Mutational analysis of a nanobody designed against a Bacteroidota protein

Target, a putative transcriptional regulator from Bacteroidota: MEKFGLYIRTLREQAKLPLRKLASSLDIDQSTLSKIERGERQFTSDMVPKLAKVFSIEYKNLQIMFLKEKLLSDLTNQDFAIEALTEVQKELKG

Starting binder, a 114-residue nanobody (VHH): QVQLVETGGGLVQPGGSLRLSCTASGFTVSEAAMTWYRQAPGKQRELVAVIFHFIDEINYTDSVRGRFTISRDNTKNMVYLQMNSLKPEDTAVYYCNVFNRTSWGQGTQVTVSS

Co-folded model of the target and the binder:
């Protein structure tokens, strides 16, 4: 399973976009972006729309990928994770 | 629907120049990251150049830097690739596309031969 940060790094390298330029567009330094691309930190939610615009990708697809990774990071190997997600789904539906 | 039509290819001698054109319809080129790719026989398609609208950035693969120039004309909804100092290794079919789009046009053949 490709991590969100690695996916973004792949797009950036395919486009020959320097790390500095992407970091600047996200208003973070190069060291922070490097850590995020390696999976040592996560992008913040406000960065996802910017990433979608930079790489001309559909925001919905990118947002789902981002949220899935955040949830997996917190819930993997946790007791009752599925039950907790069921409760979250109920609350999001109202 | 999105369509991209490449034109301007041809036969040229080494050291010569060609200008490729890409006519876009179904979207506005000024709102997308626009690319040129090329594919030589028996090789994988490779990025040649990309122009990003959102961050005002233009990038080239190393082998064409300084010789090729990507540009766009927003009035005509077109993208161009000016190719100077052409070499036999530039021989390929050239494709215009939106970055990360997986559907391709017919391309335009560029042949550099003495």
């Amino acid at each position: 399973m490709e991590k969100f940060g690695l996916y973004i790094r792949t797009l950036r390298e395919q486009a020959k976009l320097p790390l500095r330029k992407l970091a600047s567009s996200l208003d973070i330094d190069q060291s922070t972006l490097s850590k995020i691309e390696r999976g040592e930190r996560q992008f913040t939610s406000d960065m996802v729309p910017k990433l979608a615009k930079v790489f001309s990708i559909e925001y919905k697809n990118l947002q789902i990928m981002f949220l899935k990774e955040k949830l997996l990071s917190d819930l993997t190997n946790q007791d009752f994770a599925i039950e907790a997600l069921t409760e979250v789904q109920k609350e999001l539906k109202g | 629907q999105v369509q991209l039509v490449e034109t301007g290819g041809g036969l040229v001698q080494p050291g010569g120049s060609l200008r490729l054109s890409c006519t876009a319809s179904g979207f506005t080129v000024s709102e997308a990251a626009m690319t040129w790719y090329r594919q030589a026989p028996g090789k994988q398609r490779e990025l040649v150049a990309v122009i990003f609208h959102f961050i005002d950035e233009i990038n080239y693969t190393d082998s064409v830097r300084g010789r090729f120039t990507i540009s766009r004309d927003n009035t005509k909804n077109m993208v161009y690739l000016q190719m100077n100092s052409l070499k036999p290794e530039d021989t390929a079919v050239y494709y215009c596309n939106v970055f990360n789009r997986t559907s391709w046009g017919q391309g335009t053949q560029v042949t550099v031969s003495s």

The target site comprised helical residues Y7, L11, Q14, A15, K21, S25, K53, V54 and F55 and loop residues K16, L17, P18, S56 and I57. Numbering is sequential along each chain and follows no antibody scheme. All structures and binding effects reported here were predicted, not measured. The starting binder, initially the best design so far, could not be placed reliably on the target.

1. The first candidate carried F54D/I55L in the binder's CDR2, where the original residues had no established contacts. The predicted verdict was roughly neutral for binding, and the starting design was retained. Introducing an acid and reshaping its aliphatic neighbor left the binding mode unresolved.

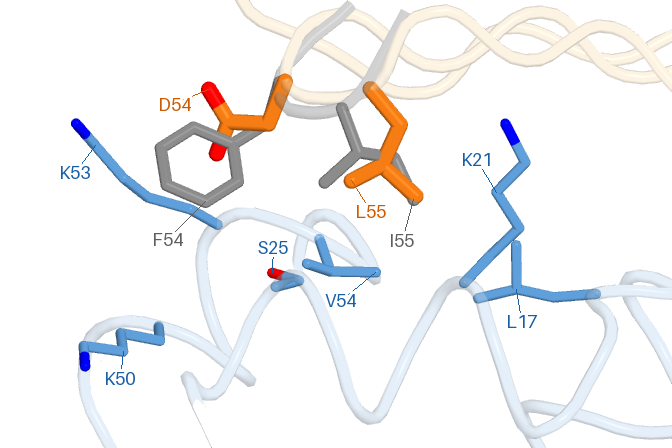
F54D/I55L, with old side chains in gray, new ones in orange and target L17, K21, S25, K50, K53 and V54 in blue. Only one of the repeated predictions is pictured each time, with dashes for its possible hydrogen bonds; a bond that most other predictions lack is treated as absent in the text.

2. F54H replaced the same CDR2 phenylalanine, its partners unknown, with a smaller, more polar ring. The computed effect on the interaction was unfavorable. No dependable pose emerged to explain why.

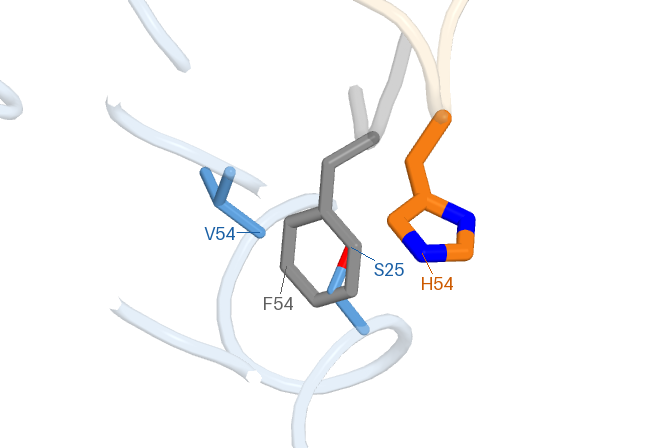
F54H near target S25 and V54, with the earlier binder overlaid on the candidate's pose.

3. A33I/F52I/F99V put a β-branched residue into each CDR, at positions with no assigned contacts. The combination was predicted to weaken binding. Removing two aromatic rings may have cost useful nonpolar surface, but the placement stayed uncertain and no mutation was isolated.

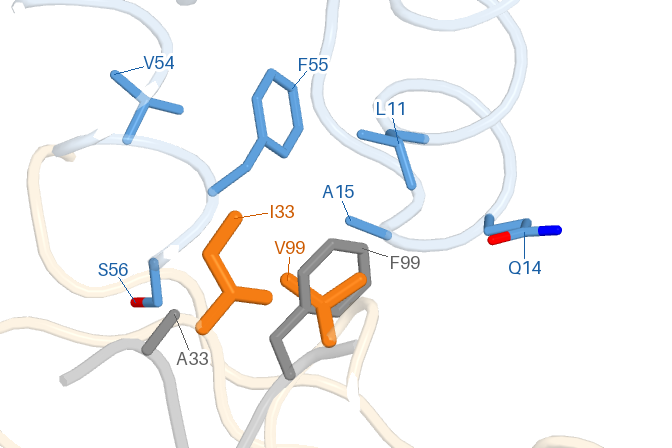
F99V and A33I with target L11, Q14, A15, V54, F55 and S56.

4. A33L/N100D/R101S enlarged a CDR1 side chain and made CDR3 more negative, again at positions without known partners. The binder ended up binding worse in the prediction. Its orientation remained unclear, so contacts could not account for the loss.

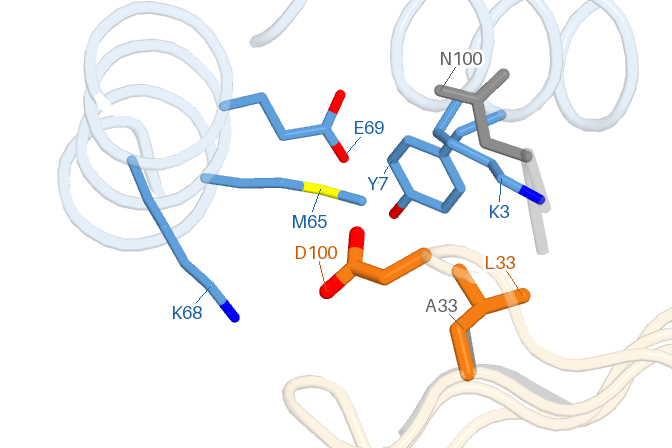
N100D and A33L near target K3, Y7, M65, K68 and E69, with the earlier binder overlaid on the candidate's pose.

5. F54L kept binder position 54, still without defined contacts, hydrophobic while removing its ring. With this mutation, the binder was expected to bind less strongly. The modelled complex was too uncertain to suggest a cause.

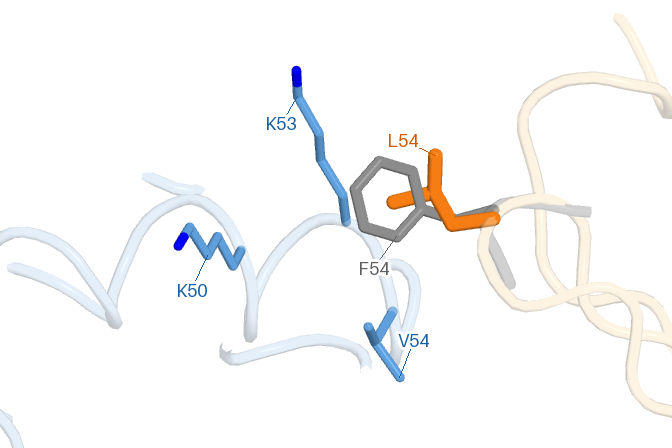
F54L with target K50, K53 and V54.

6. N59Y exchanged a small CDR2 amide, with no identified partner at this stage, for a bulky phenol. The change was predicted to destabilize binding. No trustworthy contacts were available to interpret it.

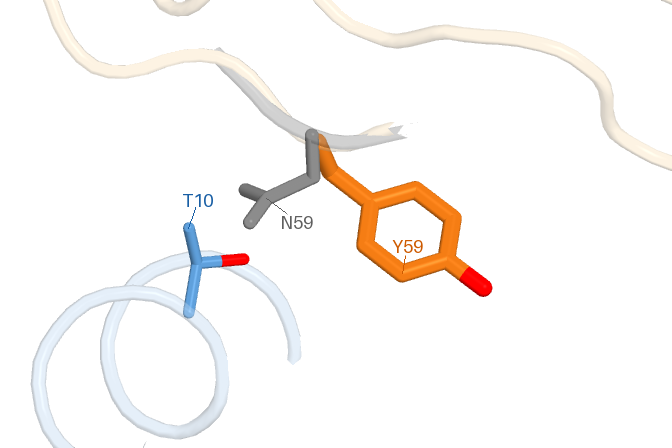
N59Y near target T10, with the earlier binder overlaid on the candidate's pose.

7. I55L alone shifted the branch point of a CDR2 side chain whose contacts were undetermined. The modelled effect was unfavorable, and the pose stayed unsettled. Comparison with candidate 1 suggested that F54D had offset this cost, by an unknown route.

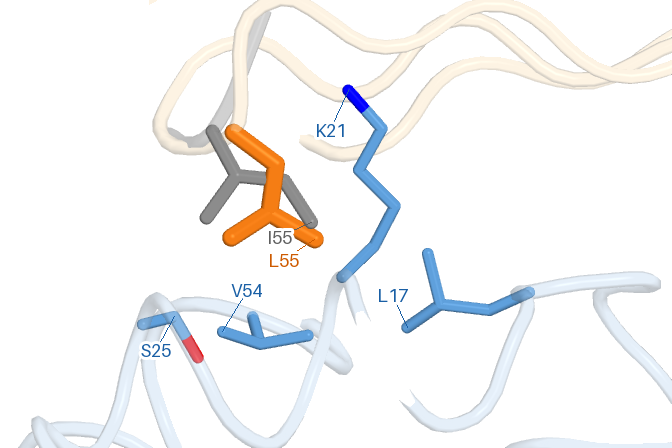
I55L with target L17, K21, S25 and V54.

8. A33L alone extended the CDR1 alanine, which had no established contacts. It was predicted to strengthen binding, and the candidate became the best design so far. A defined pose appeared, with binder L33 resting against target F55 and forming a backbone hydrogen bond to target S56. Leucine probably reached a hydrophobic surface that alanine could not. The accompanying mutations had apparently masked this benefit in candidate 4, whereas isoleucine, used in candidate 3, was never tested alone.

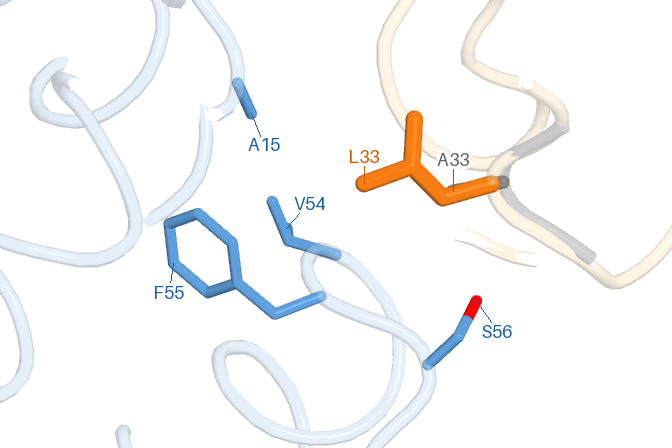
A33L with target A15, V54, F55 and S56.

9. F54I/N59A altered two CDR2 residues of the A33L design. Binder F54 had lain against target K50, K53 and V54, while binder N59 had contacted target K16 and hydrogen-bonded to its backbone. Predicted binding ended up far worse, and the defined pose was lost. Alanine cannot make that side-chain hydrogen bond and isoleucine lacks a flat ring, so either mutation could have contributed.

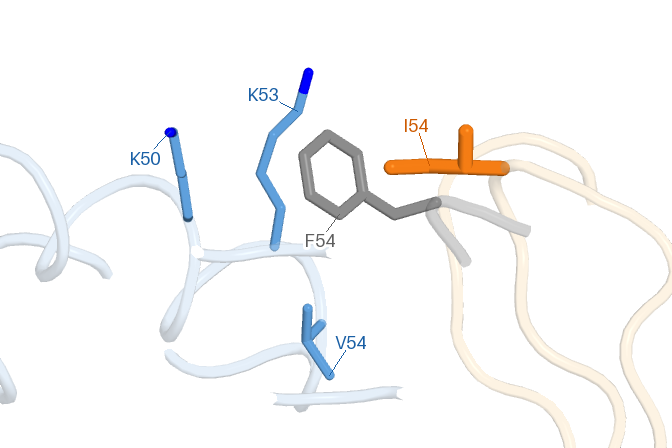
F54I, overlaid on the earlier pose, with target K50, K53 and V54.

10. E57Q neutralized a CDR2 glutamate that had lain along target K21 and formed a salt bridge with it. The resulting binder was expected to bind far less strongly and could no longer be positioned with confidence. Because glutamine is nearly the same size, the likely cause was loss of the charge pair without any compensating interaction.

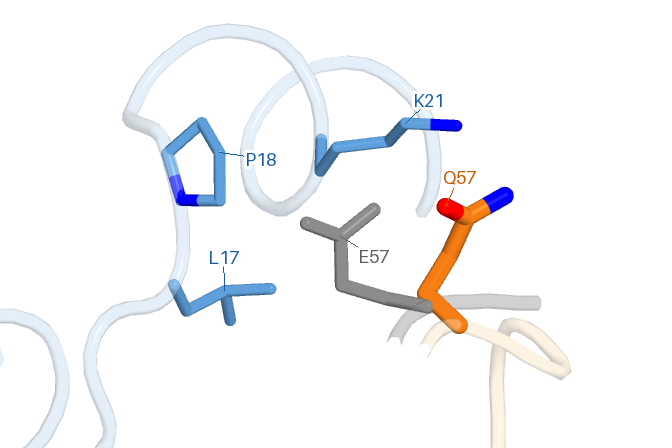
E57Q, overlaid on the earlier pose, with target L17, P18 and K21.

11. H53A/F54H changed adjacent CDR2 residues. Binder H53 had made no consistent contact, whereas F54 had touched target K50, K53 and V54. The computed verdict was stabilizing, and both mutations joined A33L in the best design so far. Binder A53 grazed target S56, and H54 retained only target K53, so the contacts did not explain the gain. Since F54H alone had been unfavorable in the starting design, the benefit may have come from H53A or depended on the altered surroundings.

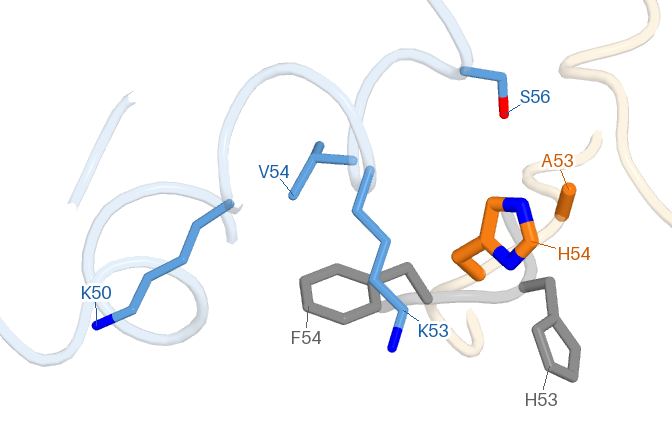
H53A/F54H with target K50, K53, V54 and S56.

12. I55V/F99Y shortened binder I55, which had contacted target L17 and V54, and added a hydroxyl to CDR3 residue F99, which had covered target L11, Q14 and A15. The predicted effect was strongly unfavorable, leaving no reliable pose. Valine may have underfilled a hydrophobic contact, or the hydroxyl may have been buried without a partner.

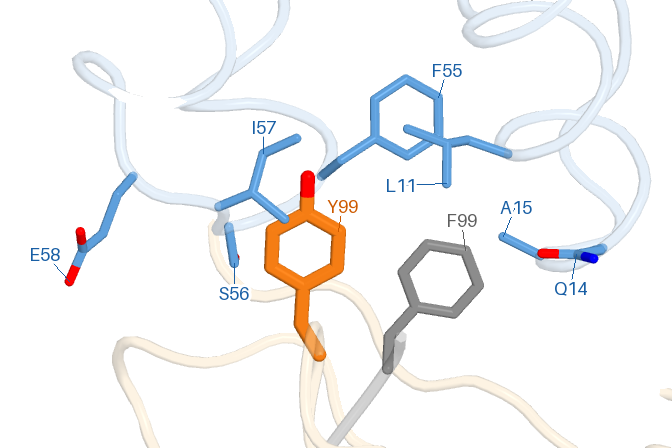
F99Y, overlaid on the earlier pose, with target residues including L11, Q14, A15 and F55.

13. A53P/E57R/N59G changed three CDR2 residues. Binder A53 had brushed target S56, E57 had touched target L17 and paired with K21, and N59 had hydrogen-bonded to the target K16 backbone. The set was computed to weaken binding greatly, and the placement became uncertain. Charge reversal beside a lysine, a missing hydrogen bond and altered backbone flexibility were all plausible causes.

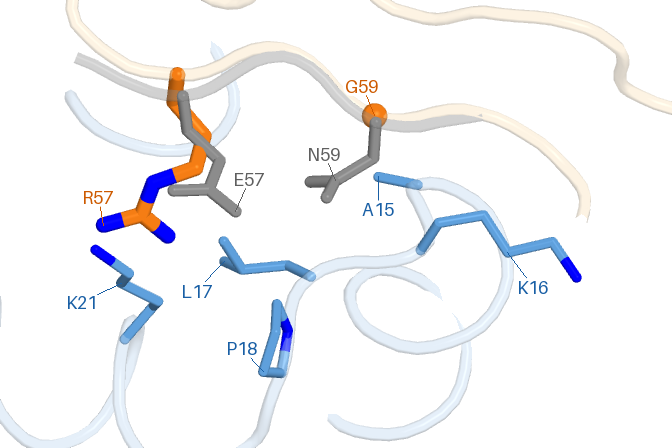
E57R and N59G, overlaid on the earlier pose, with target A15, K16, L17, P18 and K21.

14. L33G/A53F/I55A truncated binder L33, which had met target F55, and I55, which had met target L17 and V54, while enlarging binder A53 beside target S56. The candidate came out binding much worse in the model, with no clear orientation. Stripping two hydrophobic contacts probably mattered, although crowding by the new phenylalanine could not be excluded.

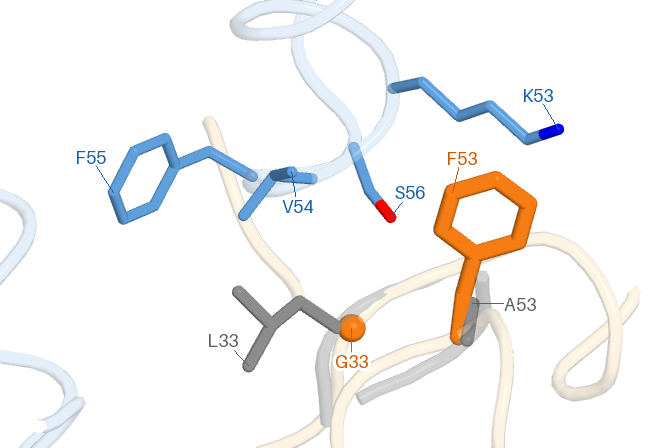
L33G and A53F, overlaid on the earlier pose, with target K53, V54, F55 and S56.

15. E57R alone reversed the charge of the glutamate that had contacted target L17 and formed the salt bridge to K21. So mutated, the binder was expected to bind far more weakly, and it lost its defined pose. Arginine presumably turned attraction to target K21 into repulsion, which could by itself have accounted for candidate 13.

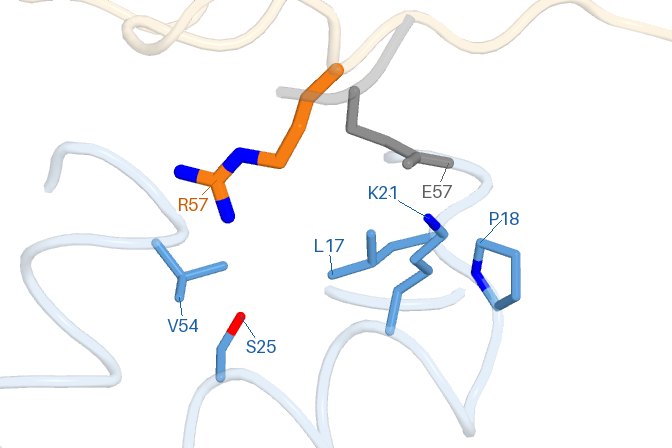
E57R, overlaid on the earlier pose, with target L17, P18, K21, S25 and V54.

16. F52W/H54W/I55M introduced larger or longer side chains across CDR2. Binder F52 had sat on target A15, L17 and V54, H54 on target K53, and I55 on target L17 and V54. The predicted verdict was severely destabilizing. New contacts could not be assigned, but the added bulk may have disrupted a closely fitted hydrophobic cluster.

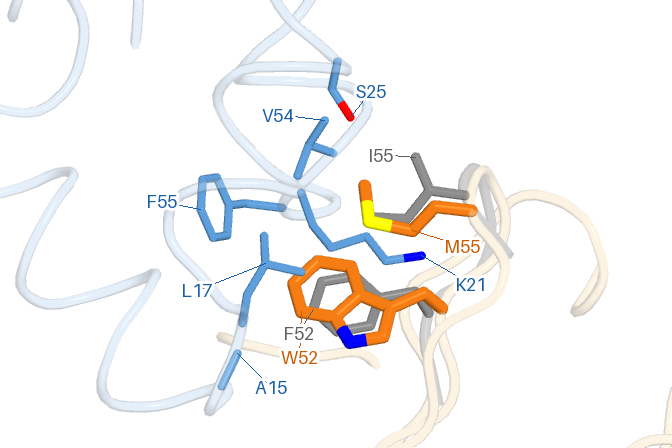
F52W and I55M with target A15, L17, K21, S25, V54 and F55.

17. E31K/F52Y reversed a CDR1 charge that had only skimmed target S56 and added a hydroxyl to the ring contacting target A15, L17 and V54. The modelled effect was highly unfavorable, and the binding mode became ambiguous. A polar group on that nonpolar patch was a likely liability, though its effect was not separated from that of E31K.

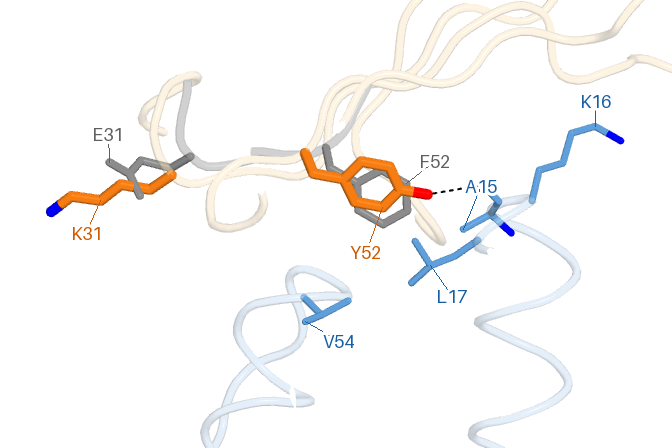
E31K/F52Y with target A15, K16, L17 and V54.

18. A32K/E57Y/T102S changed one residue in each CDR. Binder A32 had made marginal contact with target S56, E57 had touched target L17 and paired with K21, and T102 had lacked a steady partner. The combination was predicted to strengthen binding and became the best design so far. Binder Y57 lay across target L17, P18 and K21, while K32 remained marginal and S102 unengaged. Elsewhere, binder V50 gained contact with target A15, and I55 with target S25. Aromatic packing on the target's leucine, proline and lysine methylenes may have more than replaced the salt bridge, but E57Y was not tested alone.

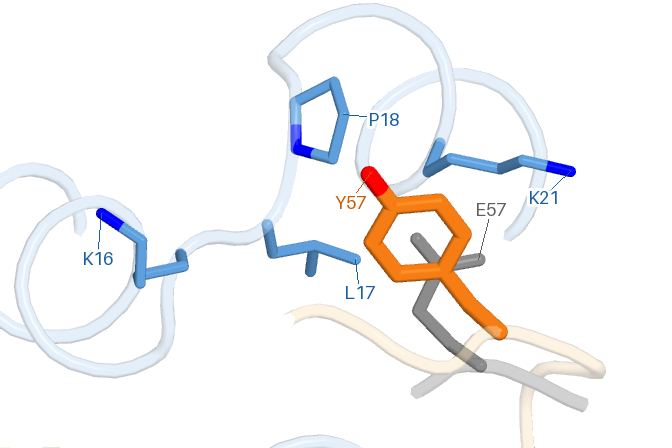
E57Y with target K16, L17, P18 and K21.

19. F52W alone enlarged the binder ring seated on target A15, L17 and V54. Computed binding ended up far worse, and the mutation was not kept. Tryptophan touched the same residues, but binder L33, V50 and I55 lost their respective contacts with target F55, A15 and S25. The larger ring probably propped the surfaces apart, keeping its own partners at its neighbors' expense.

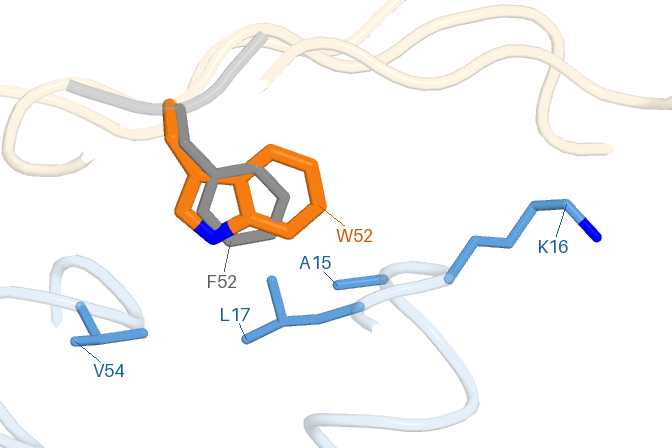
F52W with target A15, K16, L17 and V54.

The best design overall was candidate 18, carrying A32K/A33L/H53A/F54H/E57Y/T102S. Its predicted binding was far better than that of the starting design, and its interface was modelled with moderate confidence.

Final sequence: QVQLVETGGGLVQPGGSLRLSCTASGFTVSEKLMTWYRQAPGKQRELVAVIFAHIDYINYTDSVRGRFTISRDNTKNMVYLQMNSLKPEDTAVYYCNVFNRSSWGQGTQVTVSS

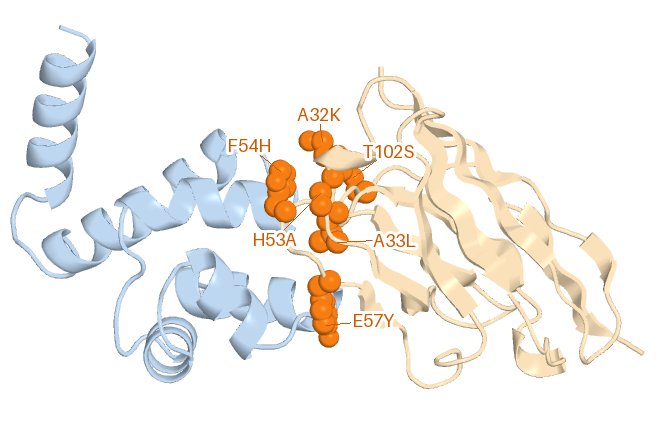
The final complex, with the target in pale blue, the binder in pale orange and side chains differing from the start as orange spheres.

Overall, the predictions favored closely fitted nonpolar side chains over target A15, L17, V54 and F55. Leucine at binder position 33, against target F55, was the only individually demonstrated gain. Phenylalanine suited binder position 52 and isoleucine position 55, both covering target L17 and V54, while binder F99 spanned target L11, Q14, A15 and F55. Support for F99 rested on these contacts and on combined mutations.

Around this core, the favored binder placed N59 at the backbone of target K16, framework L47 against the same lysine, V50 on target A15 and H54 on target K53. Histidine at 54 was favored only alongside binder A53 and L33. Binder position 57 appeared to need either a glutamate to pair with target K21 or, as in the best design, a tyrosine to cover target L17, P18 and K21. The predictions clearly disfavored glutamine or arginine at binder position 57 and tryptophan at 52. Less directly, they argued against shrinking binder L33 or I55, removing the N59 amide, and adding hydroxyls to F52 or F99.